How can a small helical protein cover a greasy patch while satisfying the charged and polar groups around it? That is the problem posed by this site on the Type I restriction enzyme R protein N-terminal domain-containing protein of Gloeothece citriformis, where helices bearing leucine and valine lie beside glutamates, a lysine and a strand with accessible backbone.

The target sequence is: MSSSNSMIFKSFMNNFWDIVVLDQEYKPVLVVEVKRRFNVSPLSAAQFRHNLFANQMMTKASFFLLAFPDKFYLWTQGEAQLENYQPDFIIDARPILKPYFEKAGVSPEQITPVSLELLIGVWLESIIESQKPCEEIEINQQWVIESGLYDAIAKGHLVYEAAA

The starting design, an 87-residue minibinder, is: SEAEAVEEAAEEIEAAIEELEEFLQEEEEDEDEDDDVNVVQFARVLYRPRFARSTSASTIERAARSLRSFLRKVRARRAARRRRRRA

A model of the two together, with the target as the first chain:
Amino acid sequence: MSSSNSMIFKSFMNNFWDIVVLDQEYKPVLVVEVKRRFNVSPLSAAQFRHNLFANQMMTKASFFLLAFPDKFYLWTQGEAQLENYQPDFIIDARPILKPYFEKAGVSPEQITPVSLELLIGVWLESIIESQKPCEEIEINQQWVIESGLYDAIAKGHLVYEAAA
Amino acid sequence: SEAEAVEEAAEEIEAAIEELEEFLQEEEEDEDEDDDVNVVQFARVLYRPRFARSTSASTIERAARSLRSFLRKVRARRAARRRRRRA
């Protein structure tokens, strides 16, 4: 958690996730934090998550995704121990995001943090809208089905910077 | 009708992109805000082609709500920066 410049205003903003996906009944099922950092280890990723929850970032969503341009880390068991809870899935994000970076004409090293959030959101929307996941989700994204994430977010609603 | 719903949803996407562009084109003396300029390019490139492929109205409507949610985030971040500068 970074230091806040304003205790009152930044405390309210610290309760907002970068992206939230709600199910068809508008209940949160996935929360996402997006960071433009590279080569973050699973241990460091788990500490990022721990710090978020230790500083009262709370959610009822079962899925938490920590998204970097090169790696995704996914936790699937919502309520979990704060310490030593390692990600349930560790995903190479480069082949997943490469088509989006190529389409936008920008490299992962040059993308701005705000644009990365939008890029991750557009990728997630493609999963949410998929109606035939076995045929439409590429092999490098089979973890989306295997983890139960597709079933949780399919036909859901994606919002940016939301309390969950 | 479905055709009318699709066209209305597509117009909402275009309006949201245009609103974001106008918002970011205001002359700003904020600290380096280079990431805001890139986001308009991303919205244009990433959203518009998706709706040229005969996507359902409900799909486009969900995308429109998401993009407007993003616009609210960008506006809120700029407002917070302006408050810090004046405080």
């Amino acid at each position: 958690m970074s230091s806040s410049n304003s205790m009152i205003f930044k405390s309210f903003m610290n309760n907002f996730w970068d992206i939230v996906v709600l199910d068809q009944e508008y209940k949160p099922v996935l929360v996402v934090e997006v960071k433009r950092r590279f080569n973050v280890s699973p241990l460091s990723a788990a500490q990022f998550r721990h710090n978020l929850f230790a500083n009262q970032m709370m959610t009822k969503a079962s899925f938490f995704l920590l998204a970097f341009p090169d790696k995704f880390y996914l936790w699937t068991q919502g309520e979990a121990q704060l310490e030593n809870y390692q990600p349930d899935f560790i995903i190479d994000a480069r082949p997943i995001l490469k088509p989006y970076f190529e389409k936008a004409g920008v490299s992962p090293e040059q993308i701005t943090p705000v644009s990365l959030e939008l890029l991750i959101g557009v990728w997630l929307e493609s999963i949410i809208e998929s109606q035939k996941p076995c045929e439409e989700i590429e092999i490098n994204q089979q973890w989306v089905i295997e983890s139960g994430l597709y079933d949780a977010i399919a036909k859901g609603h994606l919002v940016y910077e939301a309390a969950a | 009708s479905e055709a009318e719903a699709v066209e209305e949803a597509a117009e909402e996407i275009e309006a949201a992109i245009e609103e974001l562009e106008e918002f970011l084109q205001e002359e700003e003396e904020d600290e380096d805000e280079d990431d805001d300029v890139n986001v308009v390019q991303f919205a244009r490139v990433l959203y518009r082609p998706r709706f040229a492929r005969s996507t359902s109205a409900s799909t486009i409507e969900r995308a429109a709500r998401s993009l407007r949610s993003f616009l609210r985030k960008v506006r809120a971040r700029r407002a917070a920066r302006r408050r810090r500068r004046r405080a």

The binder meets the site mainly through its second and third helices. All structures and binding outcomes here are computed, and none comes from an experiment. Each variant is made from, and compared with, the best design so far, called the reference. Edits are always in the binder, and any residue numbered above 87 belongs to the target.

What does L46Y do to the binder's affinity for the target? Nothing meaningful; predicted affinity holds steady. On helix 2, L46 rests against the target's L119 and V122. Tyrosine keeps V122 and exchanges L119 for Y100, while the binder's S66 stops packing against L158. Gains and losses appear to cancel, and the starting design remains the reference.

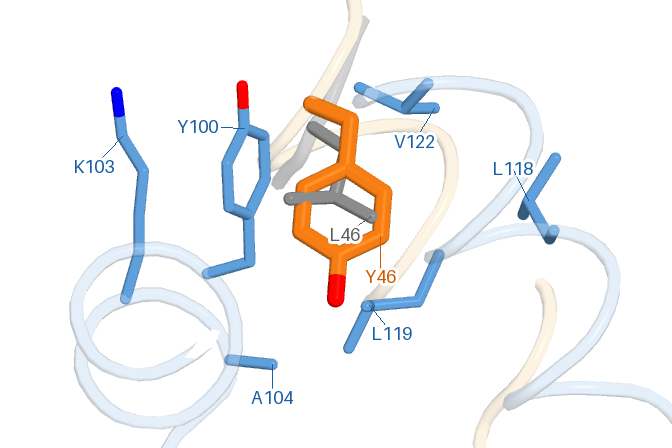
L46Y is shown near target Y100, L119 and V122, with the old side chain gray, the new one orange and target residues blue. Throughout, dashed lines are the polar contacts of just the one model drawn; the discussion ignores those that don't recur across predictions.

Is the combined effect of D35Q, Y47N, S69F and R84Y on affinity positive, negative, or null? Strongly negative, by prediction. In the reference, the binder's D35 touches target T112, Y47 lies against V122 and hydrogen-bonds to E125, and S69 bonds to the backbone of Y160. R84 has no lasting partner. The variant cannot be placed reliably on the target, so its contacts are unknown and no single edit can be blamed.

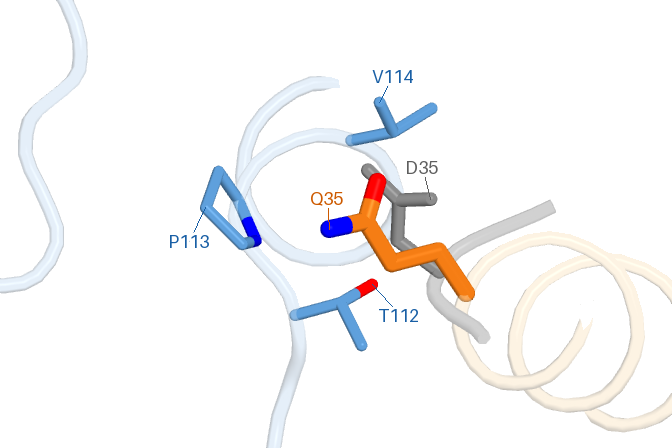
D35Q is shown with target T112, P113 and V114.

Does F70N improve binding, or is it a liability? It is predicted to be a severe liability. F70, on helix 3, covers the target's V114, L118 and Y160. With asparagine there, no dependable bound arrangement emerges. A small polar amide is probably a poor substitute for a ring on this hydrophobic surface.

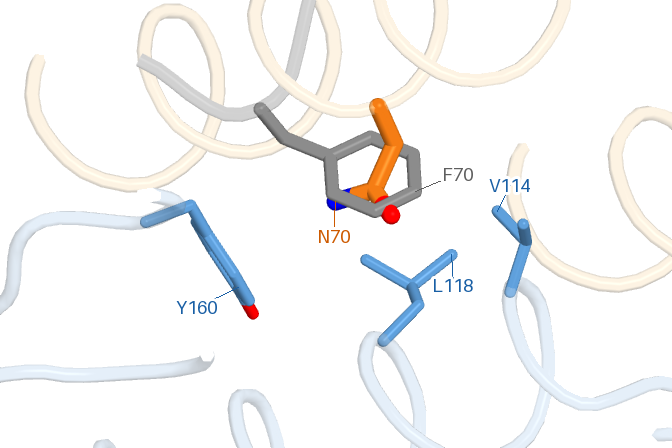
F70N is shown with target V114, L118 and Y160.

Would dropping the variant with F70I and A80W mean missing a better binder? No, drop it; predicted binding declines sharply. Isoleucine replaces the flat ring at 70 with a branched chain, and tryptophan adds bulk where A80 touches the target's F9. The binder's position is again uncertain. Hydrophobicity alone may be insufficient at 70, although A80W could also be responsible.

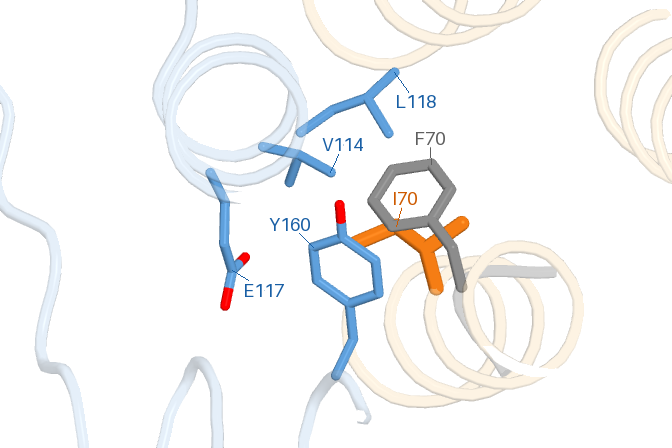
F70I is shown with target V114, E117, L118 and Y160.

Do D34E and V39L reduce how well the binder holds onto the target? No, the modelled hold becomes firmer. Both sit on helix 2. D34 only grazes target T112, whereas the longer glutamate reaches P113. At 39, leucine keeps valine's contact with target V114 and trades L118 for S115. Extra reach may help at either position, but the credit cannot be divided. Both edits enter the reference.

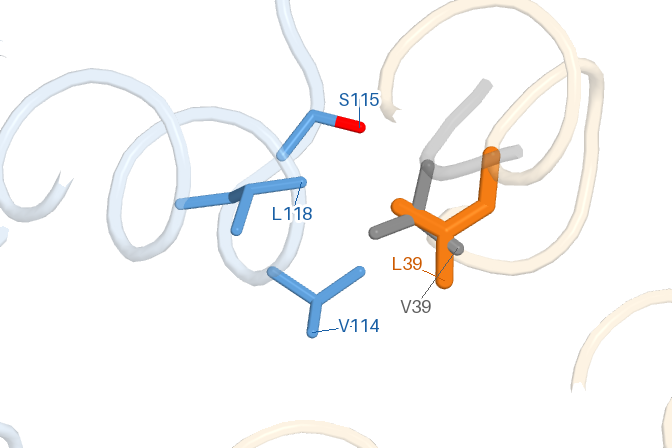
V39L is shown with target V114, S115 and L118.

What do R53L and S69E do to affinity? They lower it greatly in the prediction. Binder position 53, in a loop, has no regular contact before or after. S69 lies against target V159 and bonds to the backbone of Y160, and glutamate does neither. The binder's Y47 also loses its bond to E125. A long acidic side chain plausibly fits badly against this strand, near target E161, though S69E is not tested alone.

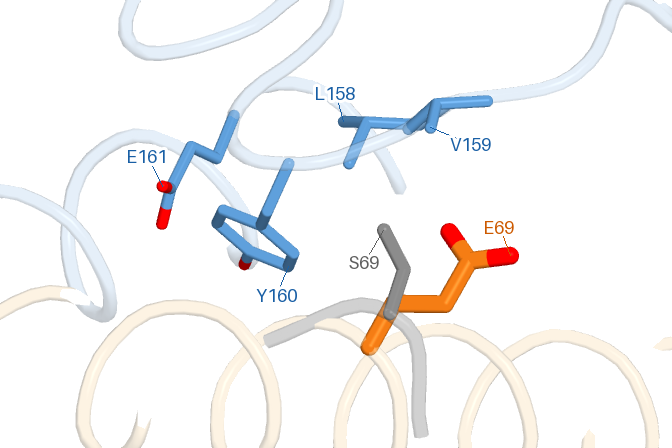
S69E is shown with target L158, V159, Y160 and E161.

Is the effect of E34R with L46F positive, negative, or null? Null, as far as computed affinity goes. Arginine at 34 gives up the contact with target P113. Phenylalanine at 46 keeps V122, leaves L118 and spreads over Y100, K103 and A104, while the binder's R72 loses a salt bridge to E161. Broader contact at 46 comes with no net gain, and the reference stands.

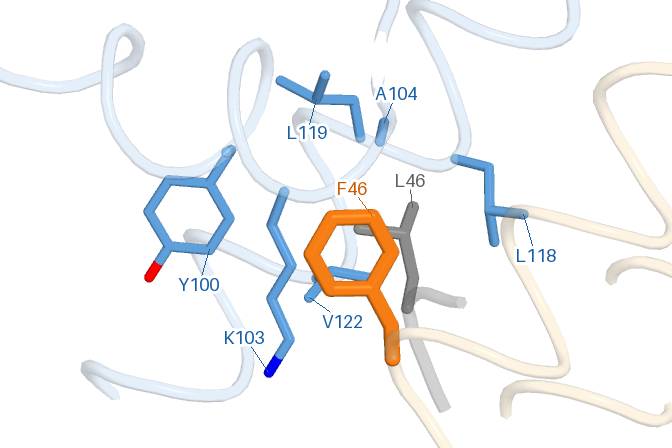
L46F is shown with target Y100, K103, A104, L118, L119 and V122.

Do Q41V and A63R improve binding, or are they a liability? They improve predicted binding. Binder position 41 makes no persistent contact either way. On helix 3, A63 scarcely reaches target E125, but arginine lies along E125 and E129 and forms a salt bridge with the latter. The binder's Y47 gains a hydrogen bond to Y160, while its R50 loses a salt bridge to E125. A positive charge facing these glutamates is the likeliest explanation, though it is not isolated. Both edits are carried forward.

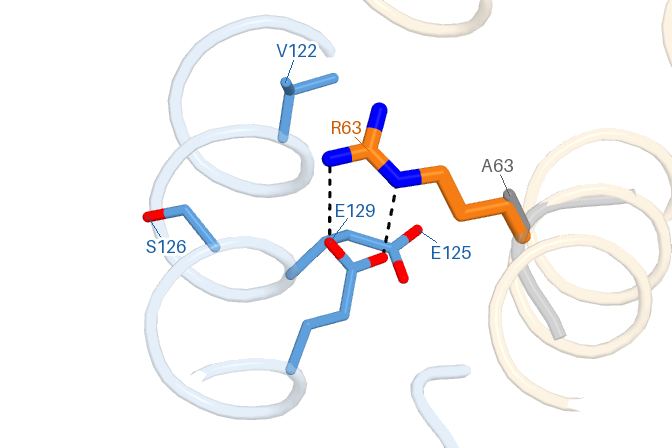
A63R is shown with target V122, E125, S126 and E129.

Would leaving out the variant with V45E and L46Y mean overlooking a better binder? No; binding is expected to decline. V45 touches target K103, and glutamate adds a salt bridge to it. Tyrosine at 46 exchanges L119 for Y100 and K103. Meanwhile the binder's Y47 loses its bond to E125 and its packing against Y160. Those losses next door may outweigh the new charge pair.

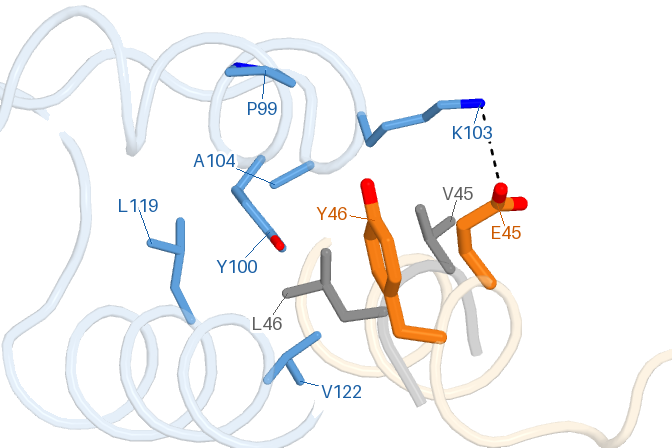
L46Y and V45E are shown with target Y100, K103, L119 and V122.

Does L46Y alone loosen the current reference's hold on the target? Yes, the predicted hold is reduced. Tyrosine again leaves target L119 for Y100 and K103, now bonding to the backbone of Y100, and the binder's Y47 suffers the same losses as in the previous variant. In the starting design this edit is neutral and Y47 keeps its contacts, which suggests that the cost of a ring at 46 depends on whether it disturbs its neighbour.

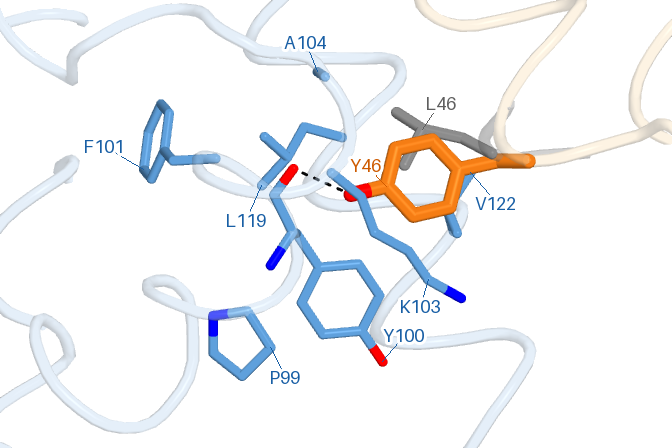
L46Y is shown with target Y100, F101, K103, L119 and V122.

What do Y47W and R65E do to the binder's affinity? They lower its computed affinity. Y47 nestles among target L118, V122, E125 and Y160, hydrogen-bonding to E125 and Y160. Tryptophan retains only the contact with L118. On helix 3, glutamate at 65 forms a hydrogen bond to target H157, which arginine merely brushes, but this apparently cannot make up the loss.

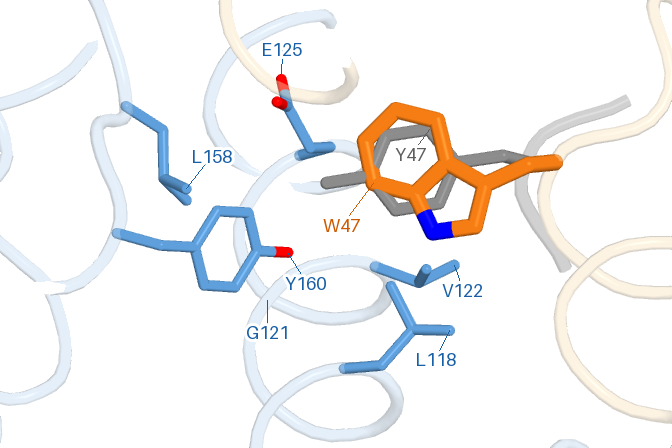
Y47W is shown with target L118, V122, E125 and Y160.

Is the effect of Y47F on affinity positive, negative, or null? Negative, according to the prediction. Phenylalanine still lies against target L118 and V122 but cannot hydrogen-bond to E125 or Y160. The binder's L46 also loses L119, and its S66 loses the bond to the backbone of L158. Since the edit removes only a hydroxyl, this is good evidence that the polar tip of Y47 matters.

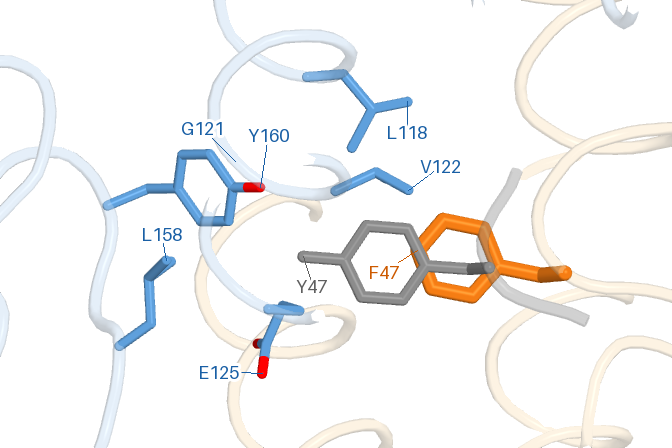
Y47F is shown with target L118, V122, E125 and Y160.

Do R63N and S66V improve binding, or are they a liability? They are a major liability for modelled binding. Asparagine at 63 hardly reaches target E125 and E129, and the salt bridge disappears. S66 hydrogen-bonds to E125 and the backbone of L158, whereas valine offers only packing against L158 and Y160. Each edit strips polar contacts from helix 3, so either or both could explain the drop.

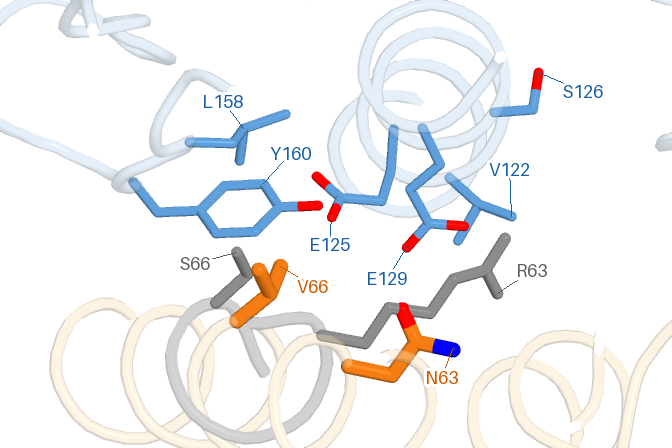
S66V and R63N are shown with target E125, E129, L158 and Y160.

Would discarding the variant with N38Q, F42I, V45E and R77K mean missing a better binder? Yes, keep it; it is predicted to bind better. N38 has no stable partner in the reference, but glutamine packs against target V106, I111 and S115, and hydrogen-bonds to T112, S115 and the backbones of Q110 and T112. Isoleucine at 42 keeps I111 and S115, gives up A104 and V106, and picks up L118. The binder's E45 bonds to K103 through its own backbone, and position 77 stays marginal. The glutamine network looks like the main gain, perhaps helped by a smaller neighbour at 42, but no edit is isolated. All four join the reference.

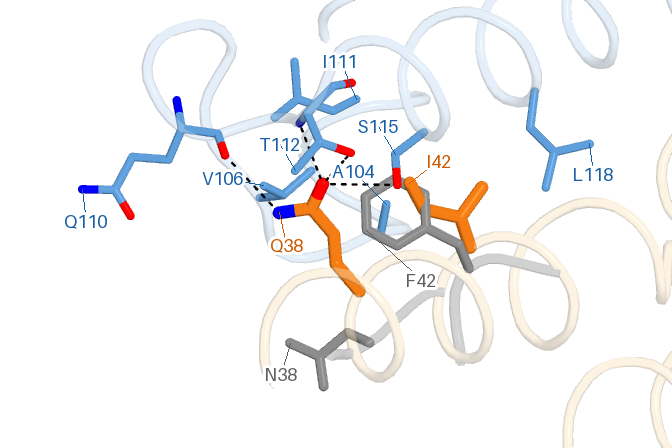
F42I and N38Q are shown with target V106, Q110, I111, T112, S115 and L118.

Do D35N and S54N weaken the binder's hold? No, the computed hold is essentially unaffected. Asparagine at 35 sits against target T112 as aspartate does, and binder loop position 54 has no consistent contact in either form. The charge at 35 seems dispensable here. Neither edit is kept.

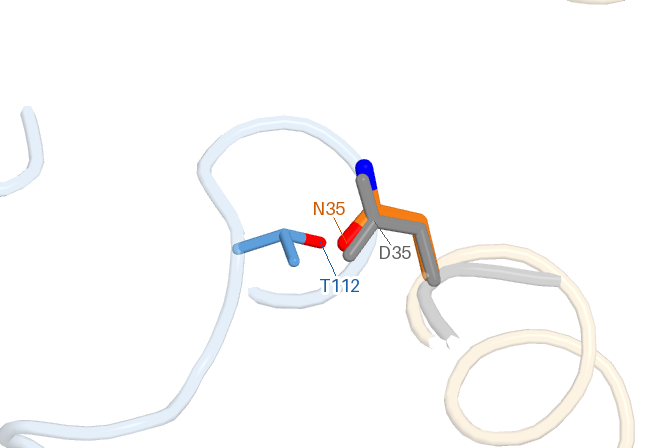
D35N is shown with target T112.

What does L39I do to affinity? It raises predicted affinity. Leucine packs against target V114 and S115, while isoleucine only skims these and L118, so its own contacts do not explain the gain. Nearby, the binder's E34 now touches T112 and its D35 hydrogen-bonds to the same residue, although L46 loses L119. The altered branching may let this end of helix 2 settle more favorably. This variant becomes the reference.

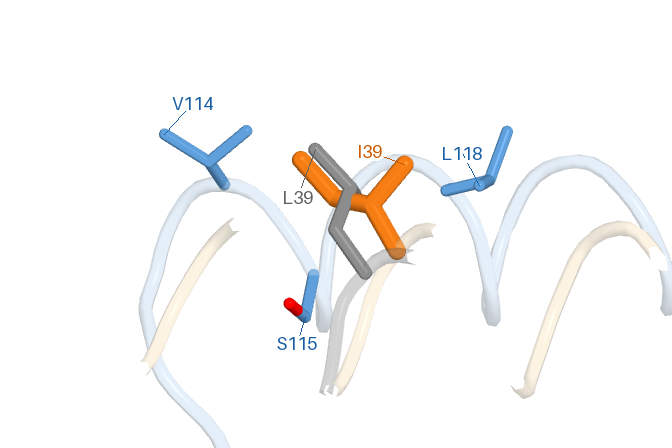
L39I is shown with target V114, S115 and L118.

Is the effect of E34R with R63M positive, negative, or null? Negative, with a large fall in expected affinity. Arginine at 34 keeps the contact with target T112. Methionine at 63 still lies against E125 but cannot form the salt bridge with E129, and the binder's K73 loses its bond to the backbone of target D18. Because E34R appears earlier in a neutral variant, suspicion falls mainly on the lost charge at 63.

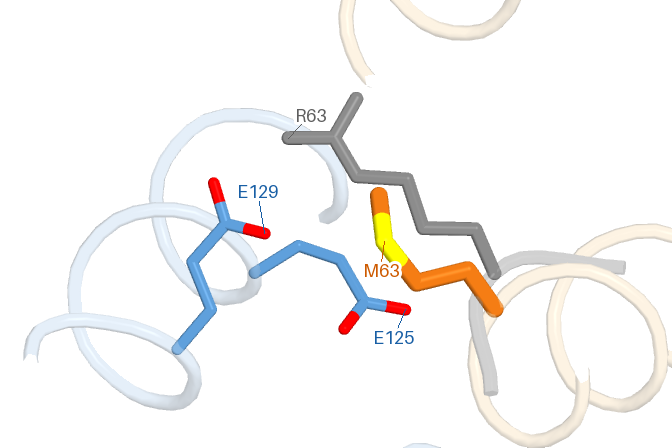
R63M is shown with target E125 and E129.

Do R62S and F70W improve binding, or are they a liability? They are a serious liability in the prediction. Binder position 62 remains at the fringe, near target G156. Tryptophan at 70 meets V114, L118 and Y160 just as phenylalanine does, while the binder's Y47 stops packing against Y160. The larger ring may crowd this shared surface, but the contacts do not fully account for so large a loss, and R62S may contribute.

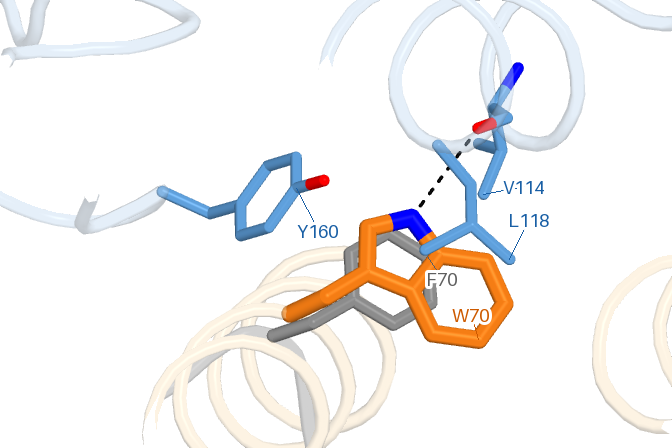
F70W is shown with target V114, L118 and Y160.

The best design overall is therefore the reference established by L39I. It differs from the start by D34E, N38Q, V39I, Q41V, F42I, V45E, A63R and R77K, and is predicted to bind far better, with a confidently modelled interface.

Its sequence is: SEAEAVEEAAEEIEAAIEELEEFLQEEEEDEDEEDDVQIVVIARELYRPRFARSTSASTIERRARSLRSFLRKVRAKRAARRRRRRA

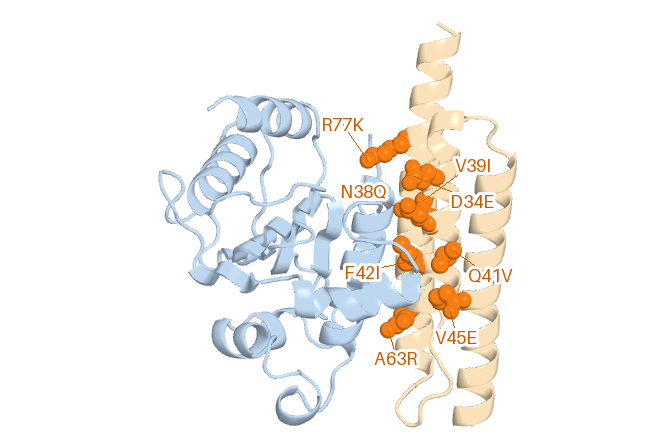
The final complex is shown with the target pale blue, the binder pale orange and the side chains that differ from the start as orange spheres.

What, then, does this target want from a binder? The predictions favor a closely fitted hydrophobic centre with specific polar partners around it. Phenylalanine at binder position 70 covers the target's V114, L118 and Y160, while tyrosine at 47 shares that surface and directs its hydroxyl to E125 and Y160. Along helix 2, the favored design has isoleucine at 39 and 42, leucine at 46, and glutamine at 38 reaching the target loop around T112. Along helix 3, it has arginine at 63 pairing with E129, small serines at 66 and 69 bonding to the strand's backbone, and lysine at 73, never varied here, pairing with target D18 and E117.

The predictions disfavor removing the hydroxyl at 47 or putting asparagine at 70, and they show no benefit from a ring at 46. Less certainly, because these edits come with others, they also argue against isoleucine or tryptophan at 70, a neutral side chain at 63, and larger replacements for the serines facing the strand.